# Substitutions in a minibinder against an SRPBCC family protein

The target was an SRPBCC family protein from Actinomycetota.

Target sequence: MTRVDIAADLNSEDETGFVWTFLDEAADPSLIRPRQLVVAGSGSTSAVCEVIDLEERSAGTVVHLRVLPGTIEQYRRLLSRVGA

Starting binder sequence: SLKEIAETISIIIDILMDIVAILIILYGEKDPDLVDEALSTLVEVIKNHHNKNYKGAIEKIYELLEKIKEILSRN

Co-folded model of the target and the binder:
């Protein structure tokens, strides 16, 4: 079971076509930056995602994510510095 | 065959993942923008390979190799 860097509903896309969530759902928001790879989702369903952008909205900072193909294990070494 | 090409590119991707991971460790703080560009290019290789666009994946591999050389030459 891999820890989630940011909680998100991987089936919930907004008008951009990307998965979205709020930045305050991140375990460490300072690590959520565009072009970075993060594990997103829930304890039972998670995937490696590319952070696309952060958008300021009145309700909070929205994070847009692109779900990447493959397993979390395939990206393990690229993820090692996030969430130490 | 296309199967062999896909498998070869997959192996190359695994190697490139390790190389980029090393560059993040060594140079991620010193040269974050260029390292981030390398990571982004690697993601494009992966997406092209996944979509069976092997020509596109190879083109991005060459682009990634140039970015790796640039990082190493600057540091």
């Amino acid at each position: 079971m891999t820890r989630v860097d940011i909680a998100a509903d991987l089936n919930s896309e907004d008008e951009t076509g990307f998965v979205w969530t709020f930045l305050d759902e991140a375990a460490d928001p300072s690590l959520i930056r565009p072009r970075q790879l993060v594990v997103a989702g829930s304890g039972s369903t998670s995937a490696v995602c590319e952070v696309i952008d952060l958008e300021e909205r009145s309700a909070g900072t929205v994070v847009h994510l692109r779900v990447l193909p493959g397993t979390i294990e395939q990206y393990r070494r690229l993820l090692s510095r996030v969430g130490a | 065959s296309l199967k062999e090409i896909a498998e070869t590119i997959s192996i190359i991707i695994d190697i490139l993942m390790d190389i980029v991971a090393i560059l993040i460790i060594l140079y991620g703080e010193k040269d974050p923008d260029l390292v981030d560009e390398a990571l982004s290019t690697l993601v494009e290789v992966i997406k092209n390979h996944h979509n069976k666009n092997y020509k596109g994946a190879i083109e991005k591999i060459y682009e990634l190799l140039e970015k790796i050389k640039e990082i190493l030459s600057r540091n």

All structures and effects on binding were computed, not measured.

## Round 1: M17→I + A21→E + N51→E

Binder M17 lay against target Y75 and L78, and A21 against target R77; N51 had no steady partner. Adding these substitutions was predicted to weaken binding, so the starting design remained the current lead. No reliable pose emerged to explain why.

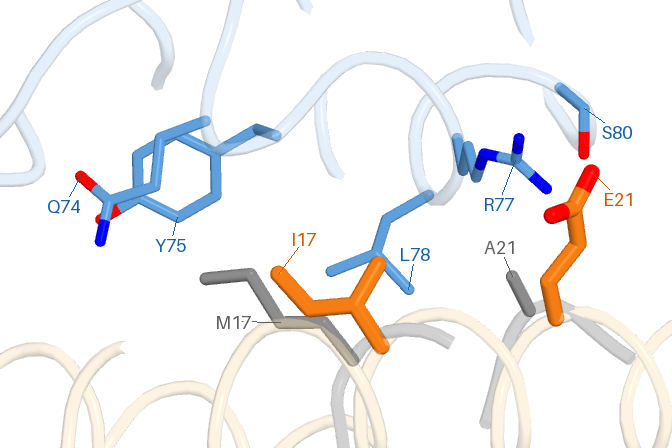
M17→I + A21→E near target Y75, R77 and L78, with old side chains gray, new ones orange and target residues blue. In every panel, a dashed line is a polar contact in that particular model; the text counts only contacts that most of the models share.

## Round 2: M17→I + A21→E + H50→K

The same two helix 1 substitutions were joined by one at H50, which touched target P69. The set amounted to a large downgrade in predicted binding. The binder could not be placed reliably, leaving the cause open.

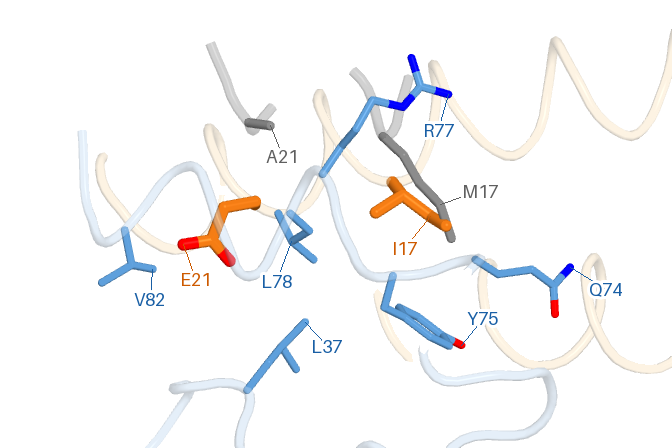
M17→I + A21→E with target Q74, Y75, R77 and L78.

## Round 3: D36→W + V43→R

Binder D36 formed a salt bridge with target R35 and a hydrogen bond to target Q36, while V43 touched target L68. With this pair, the binder was expected to bind much less tightly. Its pose was uncertain, but losing a charge pair and putting arginine beside a leucine were plausible costs.

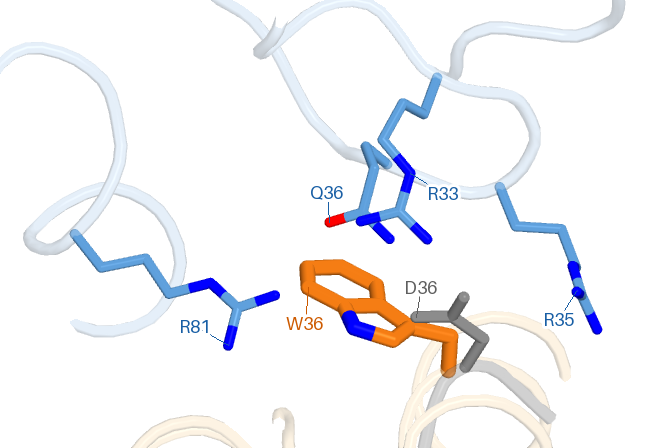
D36→W laid onto the earlier pose, near target R35 and Q36.

## Round 4: M17→I + D33→E + H50→K

Binder M17 met target Y75 and L78, D33 grazed target R35, and H50 touched target P69. Adding these substitutions was predicted to make binding far weaker, with no dependable pose. All three variants carrying M17→I had lost ground, casting suspicion on the branched isoleucine without isolating it.

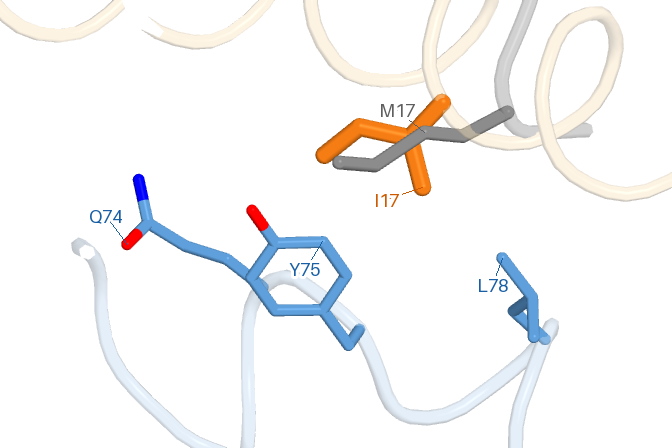
M17→I with target Q74, Y75 and L78.

## Round 5: I24→K + D33→E + H50→Y

Binder I24 rested on target R81, D33 barely reached target R35, and H50 met target P69. The set was a large upgrade in modelled binding and became the current lead.

The longer E33 formed a salt bridge with target R35, Y50 kept the proline contact, and K24 brushed target Q36, L78, L79, S80 and V82. Glutamate's extra reach probably helped, though the credit could not be divided.

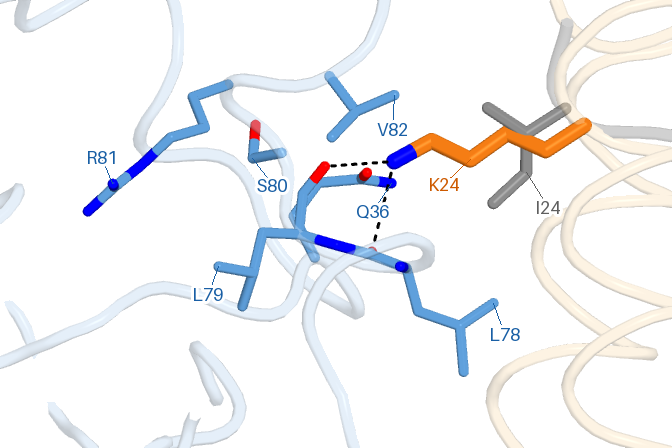
I24→K with target Q36 and L78 through V82.

## Round 6: I22→T + I25→D

Neither helix 1 isoleucine had a steady target contact. With both substitutions, the binder was expected to bind more tightly, and it became the current lead. T22 hydrogen-bonded to target R77, and D25 formed a salt bridge with it. Arginine can engage several oxygen atoms at once, which likely suited these polar replacements.

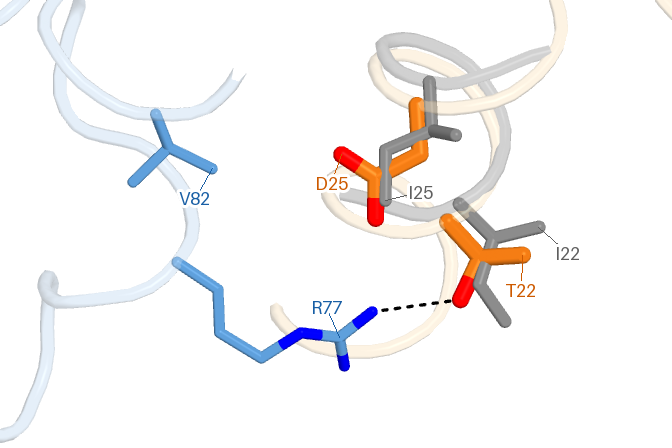
I22→T + I25→D with target R77 and V82.

## Round 7: T22→D + K24→I

In the current lead, T22 hydrogen-bonded to target R77, and K24 to the backbone of target L79 and V82. Adding this pair was predicted to weaken binding sharply. No trustworthy pose resulted, but isoleucine's side chain cannot donate hydrogen bonds, a likely handicap here.

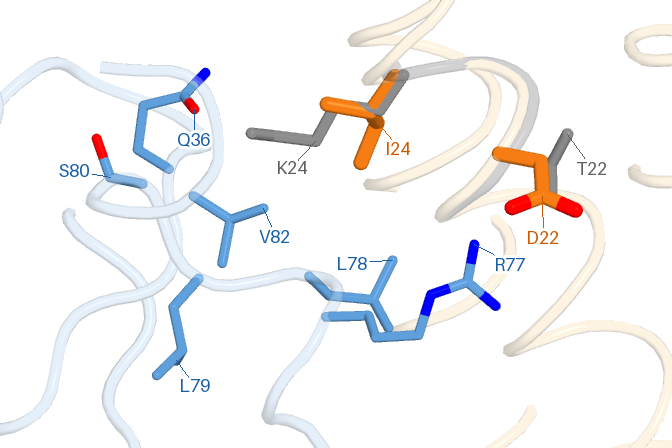
T22→D + K24→I laid onto the earlier pose, near target R77, L79 and V82.

## Round 8: D18→E + K24→R + D25→S

Binder D18 and D25 both paired with target R77, while K24 held the target's loop backbone. The set represented a large downgrade in predicted binding.

E18 kept its salt bridge, and R24 bonded instead to target Q36 and the L78 backbone. S25 had no steady partner and T22 lost its hydrogen bond, so a thinner network around target R77 may have contributed.

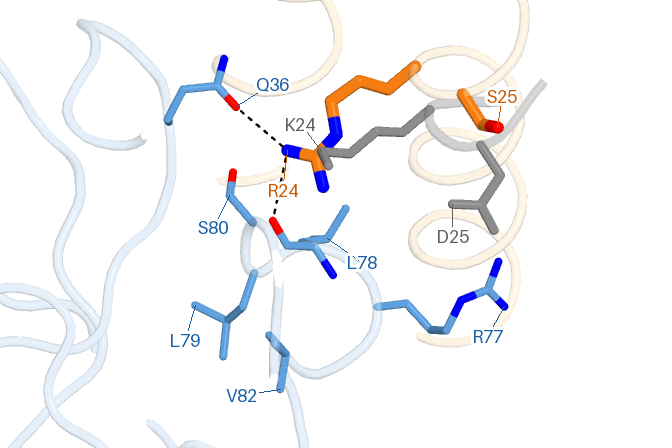
K24→R + D25→S with target Q36, R77 and L78.

## Round 9: S40→K + L42→Y

On helix 2, S40 and L42 only grazed target R35 and L78, respectively. With these substitutions, the binder was expected to bind less tightly.

K40 found no steady partner, while Y42 lay against target Y75 and L78 and bonded to the Q74 backbone. The pose shifted, perhaps to accommodate the ring, and binder D25 lost its salt bridge.

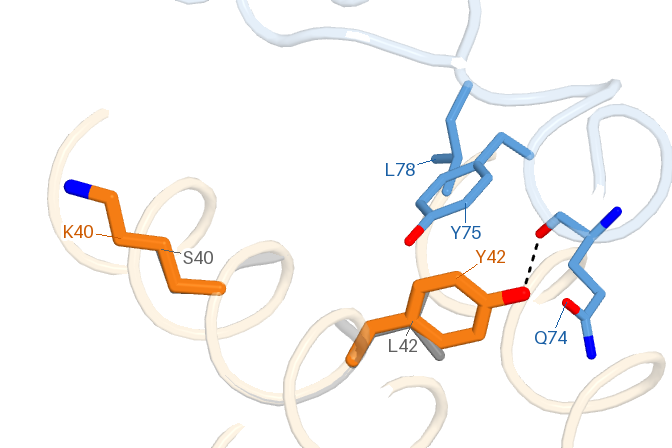
S40→K + L42→Y near target Q74, Y75 and L78, with the old binder laid onto the new pose.

## Round 10: K24→I + L39→I

Binder K24 bonded to the target's loop backbone, and L39 spanned target L37 and L78. Adding the two isoleucines was predicted to make binding much weaker. I24 touched target L78 and R81 without hydrogen bonds, and I39 reached only target L37. These losses apparently outweighed a new salt bridge between binder K47 and target E50.

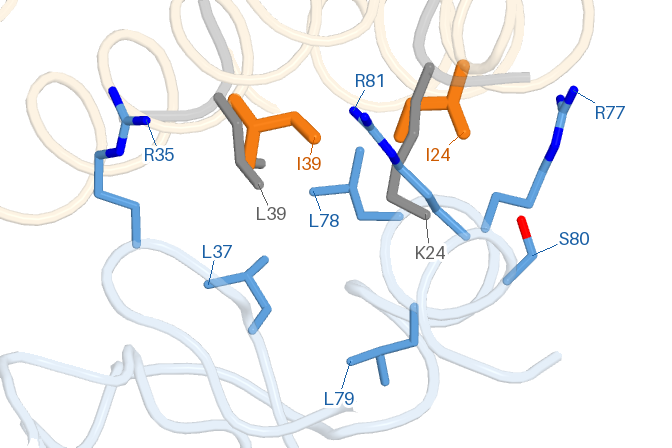
K24→I + L39→I with target L37, L78 and R81.

## Round 11: T22→E + V43→M

Binder T22 bonded to target R77, and V43 sat against target L37 and L68. The pair was a large downgrade in computed binding.

E22 gained a salt bridge to target R77, but M43 traded target L68 for E50, and binder V20 and I46 lost their hydrophobic contacts. The longer side chains may have disturbed the fit of both helices.

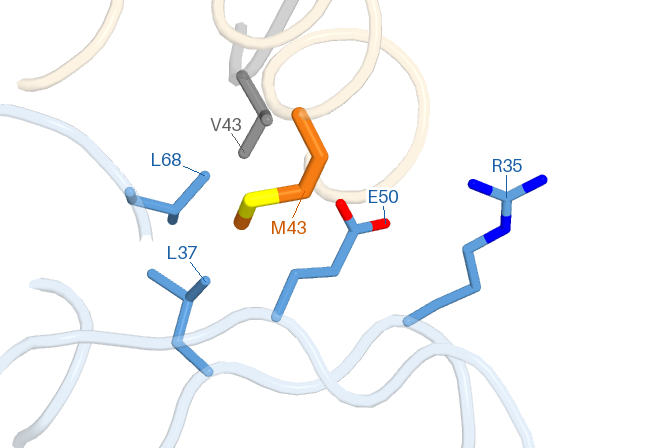
V43→M with target L37, E50 and L68.

## Round 12: M17→V + S40→D + K47→E

Binder M17 covered target Q74, Y75 and L78, S40 grazed target R35, and K47 lay against the like-charged target R66. With this set, the binder was expected to bind far less tightly.

V17 reached only target L78, and E47 touched target P69. D40 paired with target R35 but approached the negative target E50. Lost packing and new repulsion were both plausible causes.

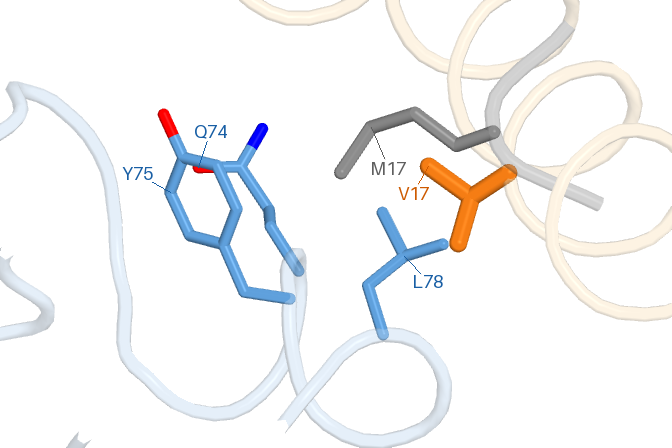
M17→V with target Q74, Y75 and L78.

## Round 13: D18→L + D36→N

Binder D18 paired with target R77, while D36 contacted target R35 and Q36. Adding these neutral replacements was predicted to weaken binding greatly.

N36 kept both contacts and L18 rested on target R77, but binder positions 18, 22 and 25 all lost their polar links to that arginine. Removing two negative charges probably suited this arginine-rich surface poorly.

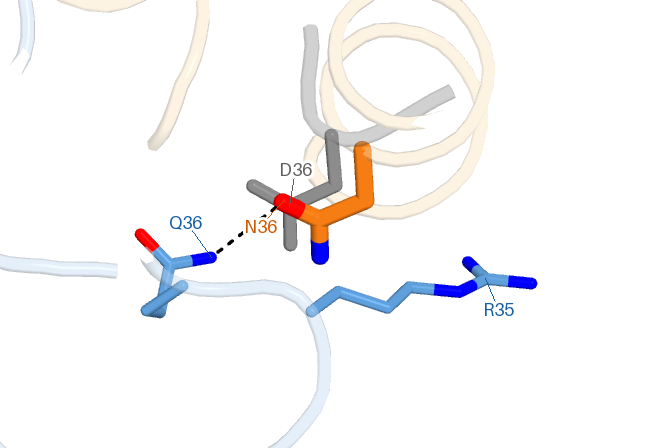
D36→N with target R35 and Q36.

## Round 14: L39→N + K47→I

Binder L39 nestled against target L37 and L78, and K47 against target R66. The pair amounted to a large downgrade in predicted binding. I47 touched target R66 and L68, while N39 gave up both leucines for a hydrogen bond to the target R35 backbone. A polar group in that hydrophobic patch was the likely cost.

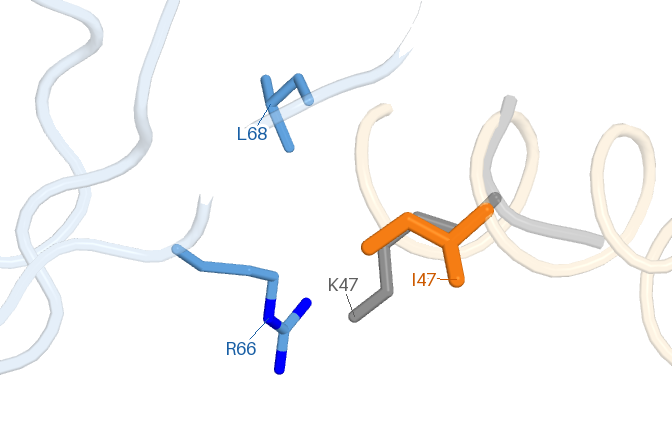
K47→I with target R66 and L68.

## Round 15: P32→R + K47→I

Binder P32 had no steady partner, and K47 still faced the positive target R66. With this pair, the binder was expected to bind more tightly, and it became the current lead.

I47 again touched target R66 and L68, whereas R32 merely approached the like-charged target R33. Replacing repulsion with packing at binder position 47 seemed the likelier benefit, which also pointed to L39→N as the problem in round 14. Neither inference was tested by a single substitution.

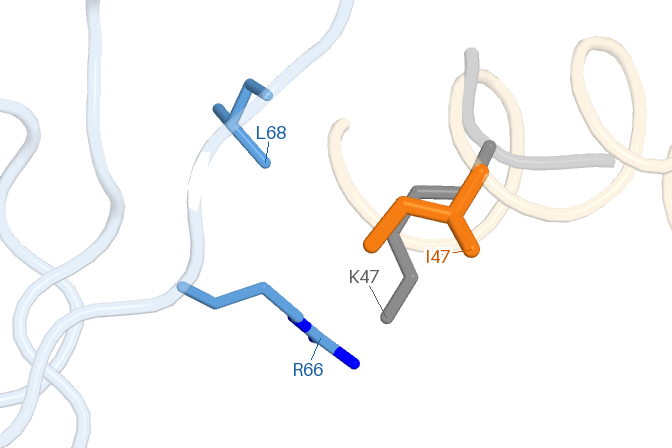
K47→I with target R66 and L68.

## Round 16: K24→L + V43→N + I47→D

Binder K24 held the target's loop backbone, V43 touched target L68, and I47 met target R66 and L68. Adding these substitutions was predicted to make binding far weaker. The pose was unresolved, but each swap exchanged polar and nonpolar character, probably mismatching its surroundings.

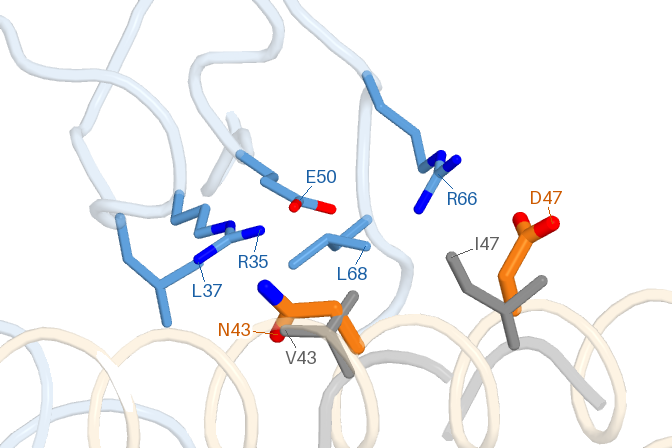
V43→N + I47→D with target L37, E50, R66 and L68.

## Round 17: M17→W + D36→Q + Y50→F

Binder M17 covered target Q74, Y75 and L78, D36 bonded to target R35 and Q36, and Y50 touched target P69. The set was a large downgrade in modelled binding.

F50 and W17 kept those contacts, and W17 added a bond to the target Q74 backbone. However, the new glutamine lost both polar links, and binder V20, A21 and I46 lost packing, possibly displaced by the bulky tryptophan.

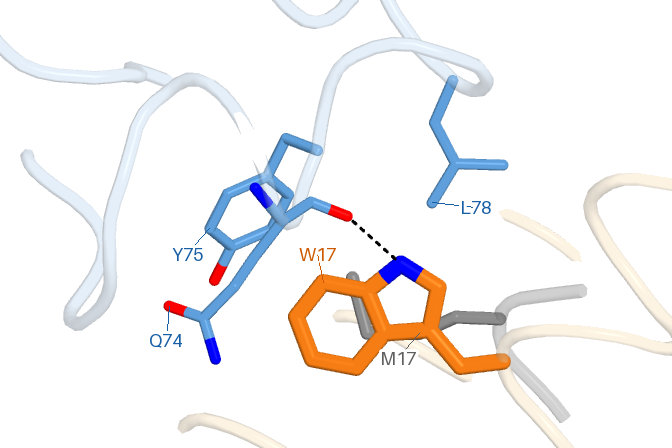
M17→W with target Q74, Y75 and L78.

## Round 18: K24→I + E33→D

Binder K24 touched target L78 and bonded to the L79 and V82 backbone, while E33 paired with target R35. With these substitutions, the binder was expected to bind less tightly.

I24 rested on target R81, D33 barely reached target R35, and binder D36 moved its salt bridge from target R35 to R81. Undoing these two round 5 substitutions suggested that at least one had mattered.

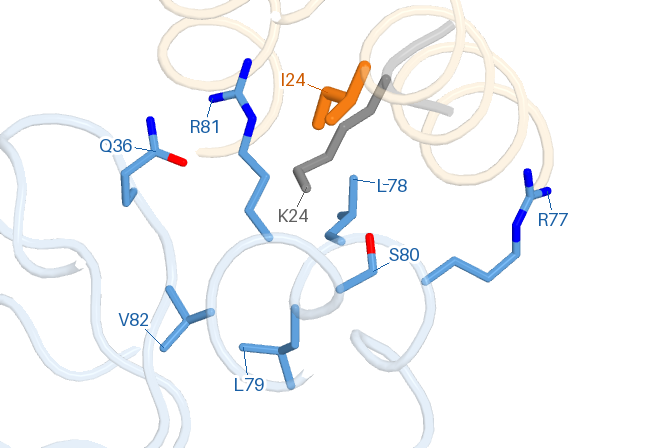
K24→I with target L78, L79, R81 and V82.

## The resulting design

The round 15 design was the best overall, with a confidently modelled interface and far better predicted binding than the start. It carried I22→T + I24→K + I25→D + P32→R + D33→E + K47→I + H50→Y.

Final binder sequence: SLKEIAETISIIIDILMDIVATLKDLYGEKDRELVDEALSTLVEVIINHYNKNYKGAIEKIYELLEKIKEILSRN

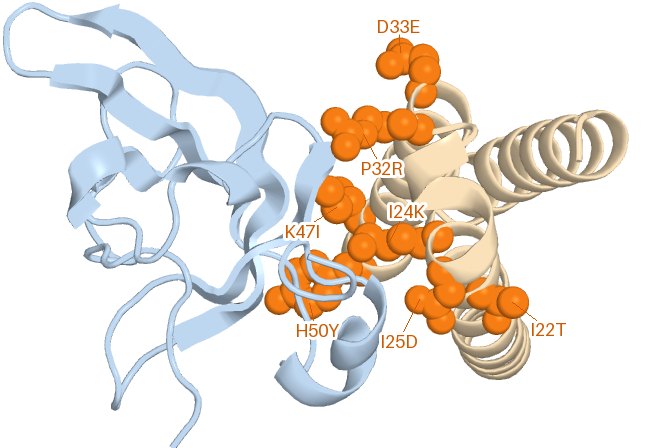
The final complex, with the target pale blue, the binder pale orange and side chains that differ from the start as orange spheres.

## What this target wants from a binder

The predictions favored a hydrophobic center. Binder M17, V20, A21 and L39 gathered around target L78, while V43, I46, I47 and Y50 covered the patch formed by target L68, P69 and Y75. Shape appeared to matter, since every variant replacing M17, L39 or V43 fared worse, although always alongside other substitutions.

Around that center, they favored oxygen-bearing partners for the target's arginines: binder D18, T22 and D25 for target R77, and binder E33 and D36 for target R35. At binder position 24, they favored lysine, which donated hydrogen bonds to the target's loop backbone.

They argued against removing those acids, putting polar side chains at binder positions 39 or 43, and gaining one new contact at the expense of several established ones.